# Shaping a nanobody against an integron gene cassette protein

The target is an integron gene cassette protein, possibly just one domain of it, and the binder is a 125-residue nanobody.

Target sequence: MKKTFALTHEKKAPARLVDAIKNELKKYLKRERAKALPNDVDFWDFACRFGADEASAKPLHLAEMNAALDQAEATGWTSCYIEIIAKPGHRSTKG

Starting nanobody: QVQLQESGGGLVQPGSSLRLSCAASGFTFSKYIMHWVRQAPGKGPEWVSIIDSSEIYINYATSVKGRFSISRDNPSKTLYLQMNSLRPEDSAVYYCARHKKGSIEYLSVYGIDYRGQGTQVTVSS

The target's site is mostly helical. Leu25, Leu29, Leu62 and Ala63 offer a hydrophobic surface, accompanied by polar Asn66 and charged Lys26, Arg33 and Glu64. Numbering runs sequentially along each chain, without an antibody scheme.

All structures and binding changes here are computed rather than measured. Each mutant is made from the running best and compared with it.

## 1. Ser54→Ala and Val109→Leu

Ser54, in the binder's CDR2 loop, hydrogen-bonds to target Asn66, while Val109 in CDR3 has no steady target contact. True or false: Ser54→Ala with Val109→Leu strengthens binding?

Prediction: True, binding improves, and this mutant becomes the running best.

Ala54 rests against target Asn66 and gains a backbone hydrogen bond with Lys26, though binder Lys31 loses its salt bridge to target Asp70. Leu109 finds no steady partner. Neither replacement can be credited alone.

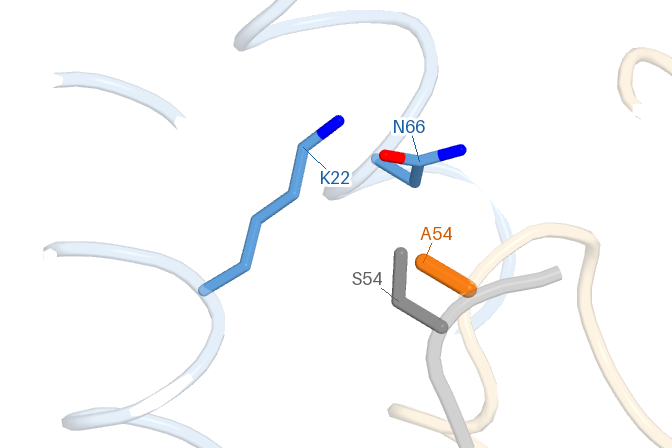
Ser54→Ala beside target Lys22 and Asn66, with the old side chain gray, the new one orange and target residues blue. These views use one predicted model apiece and draw its polar contacts as dashes; the text goes by what most predictions agree on, which may be fewer bonds.

## 2. Lys31→His

Lys31 in CDR1 now has no lasting target contact. Which way does affinity move with Lys31→His?

Prediction: Downward.

His31 has none either, and binder Ala54 loses its backbone hydrogen bond with target Lys26. The contacts at position 31 don't explain the drop.

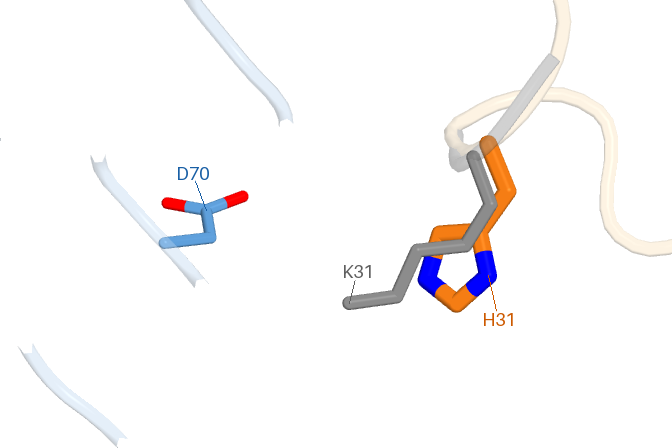
Lys31→His, shown with target Asp70.

## 3. Ile104→Lys

Ile104 in CDR3 has no steady partner on the target. Does Ile104→Lys weaken or strengthen the grip?

Prediction: It strengthens it, and Lys104 joins the running best.

Lys104 forms a salt bridge with target Glu64, and binder Glu55 regains one with target Lys26, although some packing at target Ala63 is lost. Better charge pairing is the likely benefit.

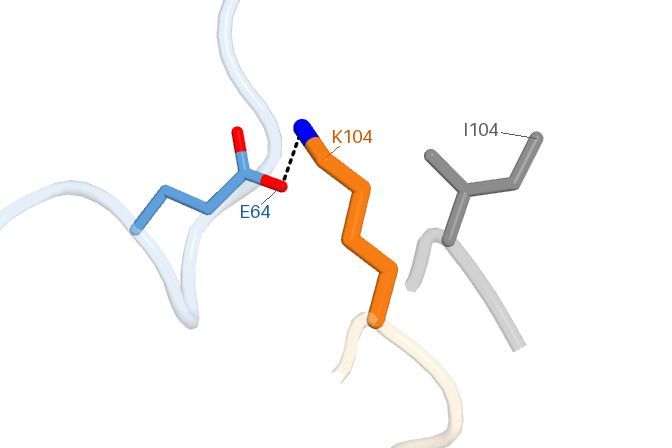
Ile104→Lys beside target Glu64.

## 4. Ala54→Ser and Glu105→Asp

Binder Ala54 touches target Lys22 and Asn66, while Glu105 in CDR3 makes no steady contact. Does Ala54→Ser with Glu105→Asp do anything to binding?

Prediction: Not really, it's neutral, and neither is kept.

Ser54 still touches target Lys22 and hydrogen-bonds to Asn66, while Asp105 remains unengaged. Both changes seem mild enough to be tolerated.

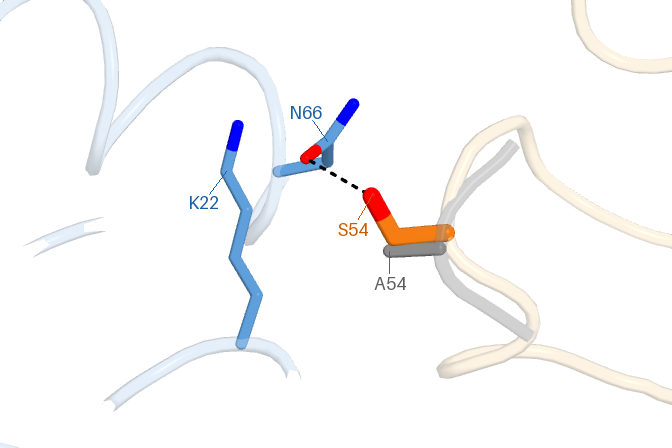
Ala54→Ser with target Lys22 and Asn66.

## 5. Ile56→Phe and Tyr57→Asp

In CDR2, Ile56 nestles against target Lys22, Leu25, Leu29 and Leu62, and Tyr57 against His61, Leu62 and Ala63. True or false: Ile56→Phe with Tyr57→Asp strengthens binding?

Prediction: False; binding gets far weaker.

Phe56 reaches more target residues, but Asp57 loses target His61, the binder shifts, and its Glu55 salt bridge breaks. Extra bulk at 56, a charge replacing the ring at 57, or both may be responsible.

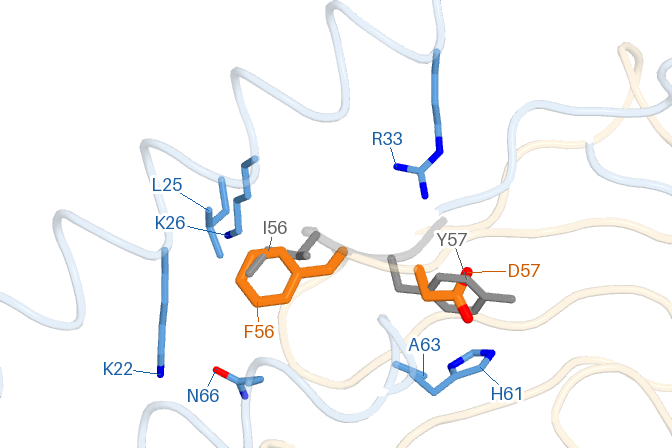
Ile56→Phe and Tyr57→Asp among target residues including Leu25, Lys26, His61 and Ala63.

## 6. Ser53→Phe and Tyr106→Arg

Ser53 in CDR2 hydrogen-bonds to target Asn66. Tyr106 in CDR3 lies against target His61 and Ala63 and hydrogen-bonds to Glu64. Where does affinity go with Ser53→Phe and Tyr106→Arg?

Prediction: Steeply downward.

The binder cannot be placed reliably, so its new contacts are unknown. Disturbing two hydrogen-bonding positions at once is a plausible cause.

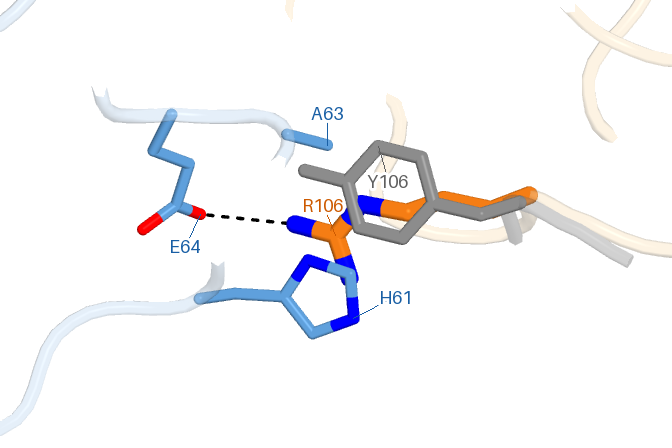
Tyr106→Arg with target His61, Ala63 and Glu64.

## 7. Ile56→Ser

Binder Ile56 meets the target's leucine patch and shares a backbone hydrogen bond with target Arg33. Would Ile56→Ser loosen or tighten the grip?

Prediction: It loosens it greatly.

Ser56 keeps the backbone bond and adds a hydrogen bond to target Asn66, but abandons the leucines. A polar contact apparently cannot make up for that buried hydrophobic surface.

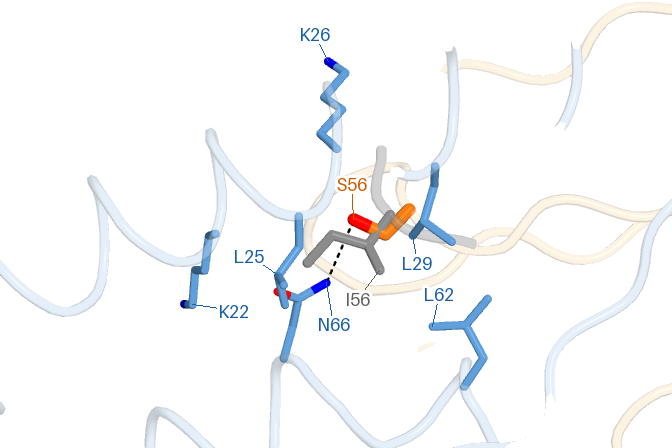
Ile56→Ser near target Leu25, Leu29, Leu62 and Asn66.

## 8. Ser53→Ile and Ile56→Leu

Binder Ser53 bonds to target Asn66, and binder Ile56 covers the leucines. Does Ser53→Ile with Ile56→Leu affect binding at all?

Prediction: Yes, it weakens it severely.

Ile53 touches target Asn66 and Ala67 but has no hydroxyl to offer. Leu56 still covers the leucines, yet loses the backbone bond with target Arg33. Either missing hydrogen bond could matter.

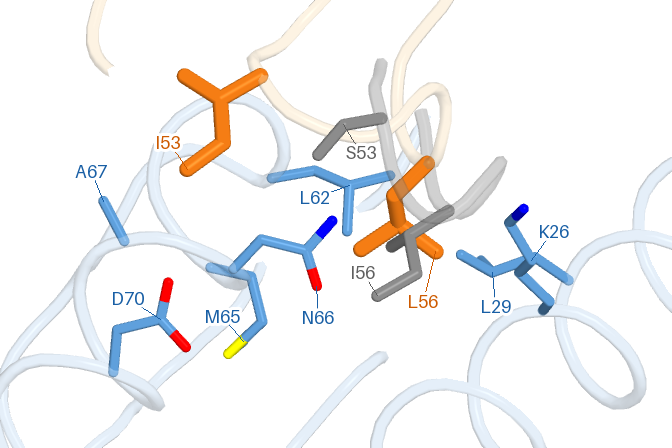
Ser53→Ile and Ile56→Leu with target residues including Leu29, Leu62, Asn66 and Ala67.

## 9. Ser53→Phe and Ala54→Ser

Binder Ser53 and Ala54 both meet target Asn66, and Ala54 also touches target Lys22. True or false: Ser53→Phe with Ala54→Ser improves binding?

Prediction: False; binding is much weaker.

Phe53 merely leans on target Asn66, and new hydrogen bonds to it from binder Ser54 and Asp52 don't compensate. Since Ser54 is tolerated in mutant 4, the bulky ring is the likelier culprit.

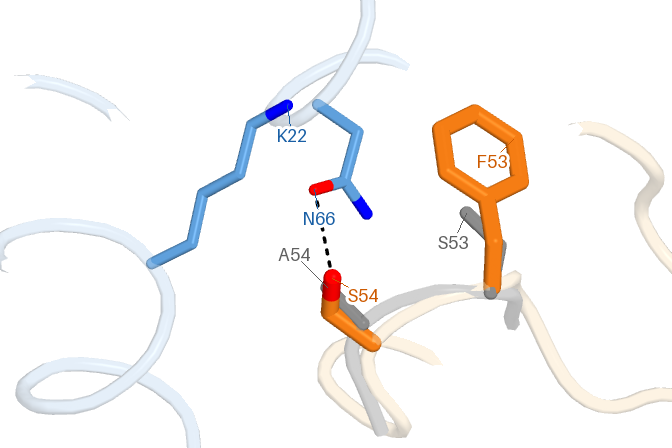
Ser53→Phe and Ala54→Ser beside target Lys22 and Asn66.

## 10. Ile58→Val and Tyr106→Ala

Ile58 in CDR2 rests on target Arg33, and binder Tyr106 engages target His61, Ala63 and Glu64. Which direction does affinity take with Ile58→Val and Tyr106→Ala?

Prediction: Sharply downward.

Val58 only grazes target Arg33, and Ala106 holds nothing steadily. The binder shifts and its Lys104 salt bridge breaks, suggesting that one or both larger side chains brace the interface.

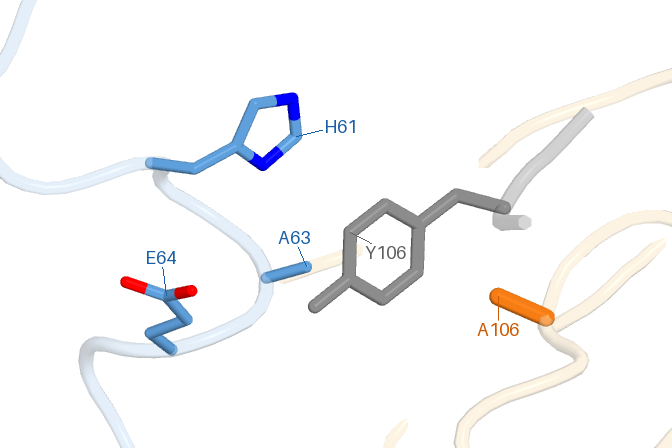
Tyr106→Ala with target His61, Ala63 and Glu64.

## 11. Ile58→Asp and Tyr106→Lys

Again, binder Ile58 touches target Arg33, and binder Tyr106 meets target His61, Ala63 and Glu64. Do Ile58→Asp and Tyr106→Lys weaken or strengthen the hold?

Prediction: They weaken it greatly.

Asp58 hardly reaches target Arg33. Lys106 bonds to the target's Ala63 backbone and pairs with Glu64, but the binder shifts and its Lys104 loses that same partner. Matching charges seem a poor substitute for the lost packing.

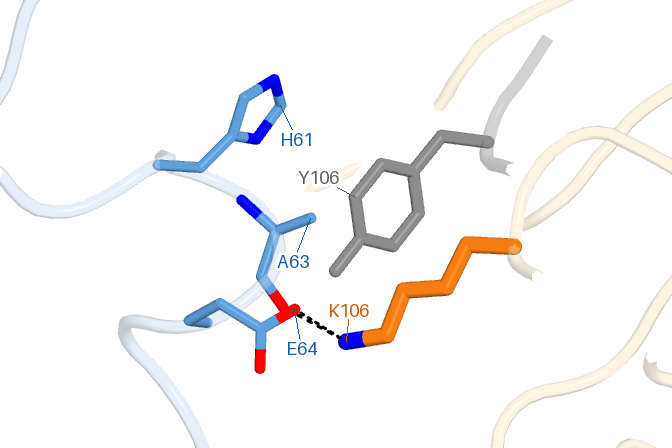
Tyr106→Lys with target His61, Ala63 and Glu64.

## 12. Tyr57→Ile and Asn59→Tyr

In CDR2, Tyr57 covers target His61, Leu62 and Ala63, while Asn59 touches target Phe43. Do Tyr57→Ile and Asn59→Tyr make any difference?

Prediction: Yes, binding becomes far weaker.

No trustworthy arrangement of the complex emerges, so contacts cannot explain the loss or divide the blame.

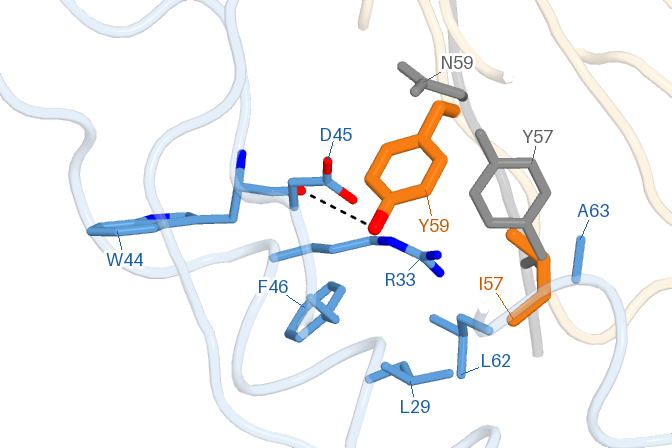
Tyr57→Ile and Asn59→Tyr amid target residues including Arg33, Trp44, Leu62 and Ala63.

## 13. Glu55→Ala

Glu55 in CDR2 lies against target Lys26 and forms a salt bridge with it. True or false: Glu55→Ala strengthens binding?

Prediction: False; binding gets weaker.

Ala55 scarcely contacts the lysine, and binder Ile56 slips off target Leu25 and Leu29. The charge pair probably also helps seat its hydrophobic neighbor.

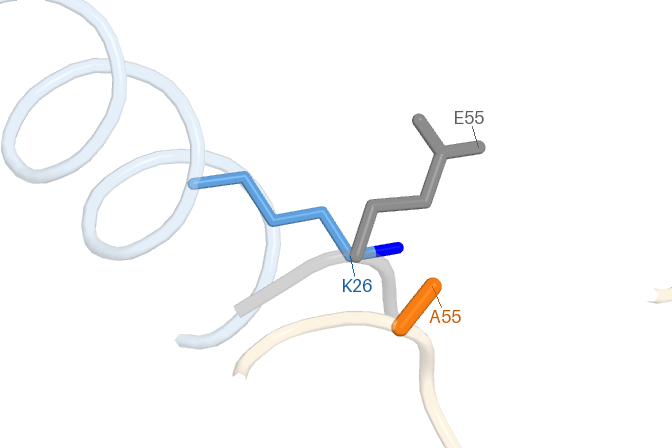
Glu55→Ala beside target Lys26.

## 14. Ala54→Tyr and Leu107→Pro

Binder Ala54 touches target Lys22 and Asn66, while Leu107 in CDR3 just brushes target Arg91. How does affinity move with Ala54→Tyr and Leu107→Pro?

Prediction: Far downward.

Tyr54 keeps target Lys22 but trades Asn66 for Asn23. Pro107 makes no steady contact, and binder Lys104 loses its salt bridge. The ring may be too large, or proline may distort CDR3.

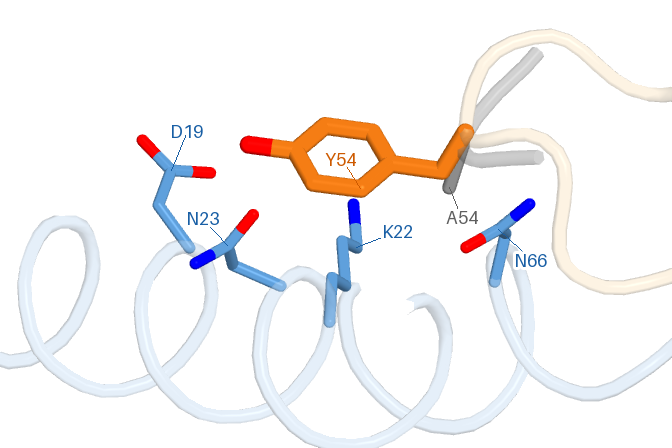
Ala54→Tyr with target Asp19, Lys22, Asn23 and Asn66.

## 15. Ala54→Ser

Binder Ala54 sits against target Lys22 and Asn66. Does Ala54→Ser alone loosen or tighten the grip?

Prediction: Neither; the grip is essentially unchanged, and alanine stays.

Ser54 exchanges that packing for a hydrogen bond to target Asn66, apparently an even trade. This cautions against crediting alanine alone for mutant 1.

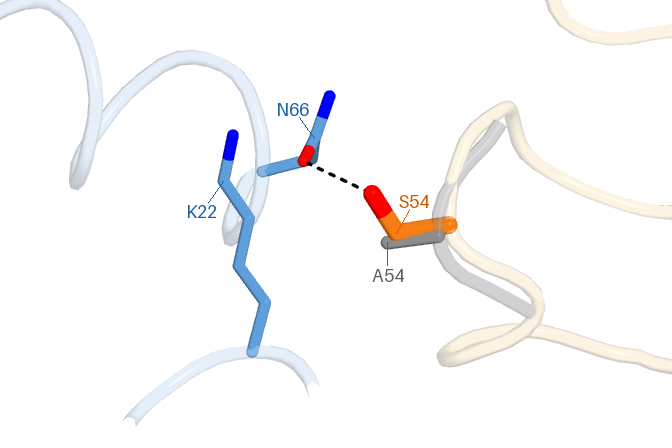
Ala54→Ser next to target Lys22 and Asn66.

## 16. Ile33→Tyr and Lys104→Gly

Ile33 in CDR1 skims target Ala63, and binder Lys104 pairs with target Glu64. Do Ile33→Tyr and Lys104→Gly change binding at all?

Prediction: Yes, they weaken it.

Tyr33 hydrogen-bonds to the target's Ala63 backbone, but Gly104 cannot form a salt bridge, and binder Tyr106 also loses its bond to target Glu64. Releasing that glutamate plausibly outweighs the gain.

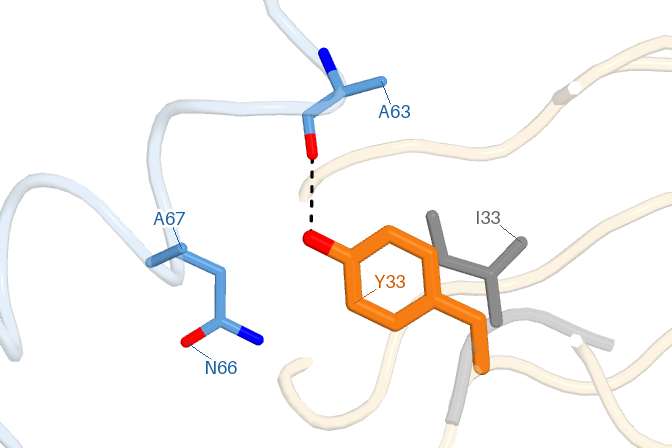
Ile33→Tyr near target Ala63, Asn66 and Ala67.

## 17. Ala54→Gln

Binder Ala54 fits against target Lys22 and Asn66. True or false: Ala54→Gln improves binding?

Prediction: False; binding weakens.

Gln54 keeps target Asn66 but loses Lys22, and binder Ser53 no longer hydrogen-bonds to that asparagine. A longer side chain may crowd this part of the loop.

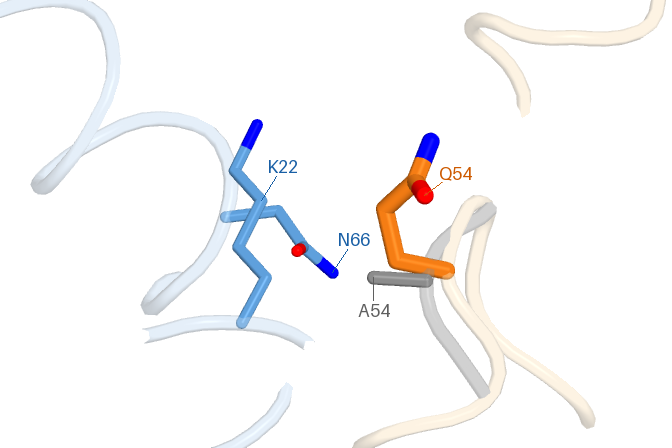
Ala54→Gln with target Lys22 and Asn66.

## 18. Ile33→Arg and Ile56→Val

Binder Ile33 grazes target Ala63, while binder Ile56 contacts target Lys22 and the leucines. Which way does affinity go with Ile33→Arg and Ile56→Val?

Prediction: A long way down.

Arg33 on the binder bonds to the target's Ala63 backbone and pairs with Glu64, but Val56 loses target Lys22 and Leu62. The binder shifts, and its Ser53, Ile58 and Asn59 lose contacts. Valine may underfill the patch, or arginine may pull the binder askew.

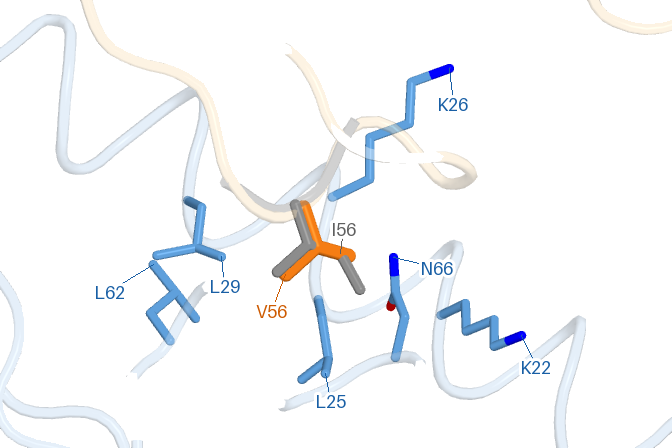
Ile56→Val near target Lys22, Leu25, Leu29, Leu62 and Asn66.

## What this target wants

The overall best is mutant 3, carrying Ser54→Ala, Ile104→Lys and Val109→Leu. It is predicted to bind far better than the start, with moderate confidence in the modelled interface.

Final nanobody: QVQLQESGGGLVQPGSSLRLSCAASGFTFSKYIMHWVRQAPGKGPEWVSIIDSAEIYINYATSVKGRFSISRDNPSKTLYLQMNSLRPEDSAVYYCARHKKGSKEYLSLYGIDYRGQGTQVTVSS

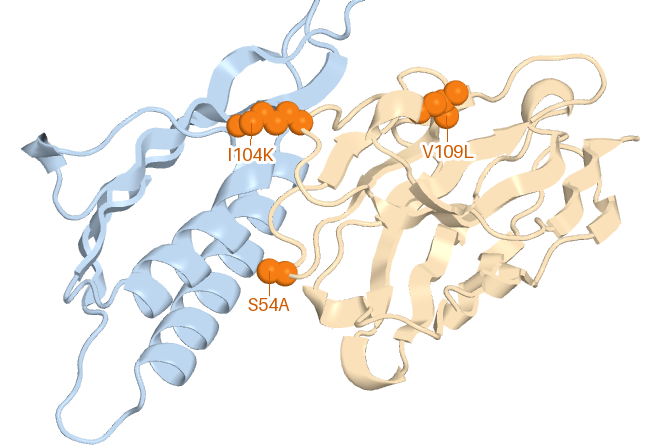
The final complex, with the target pale blue, the binder pale orange and side chains that differ from the start as orange spheres.

The predictions favor an interface carried by CDR2: hydrophobic Ile56 on the target's leucines, small polar Ser53 bonding to target Asn66, and acidic Glu55 facing target Lys26. Binder position 54 does best small, as alanine or serine. In CDR3, they favor positive Lys104 opposite target Glu64. They also favor keeping the binder's aromatic Tyr57 and Tyr106 around target His61 and Ala63, along with its Ile58 and Asn59, although these, like Ser53, are only replaced alongside another residue.

The predictions disfavor bulk at binder positions 53 and 54, a small polar residue at 56, and removal of either salt bridge. In these models, an added hydrogen bond or charge pair seldom pays when the central packing is lost.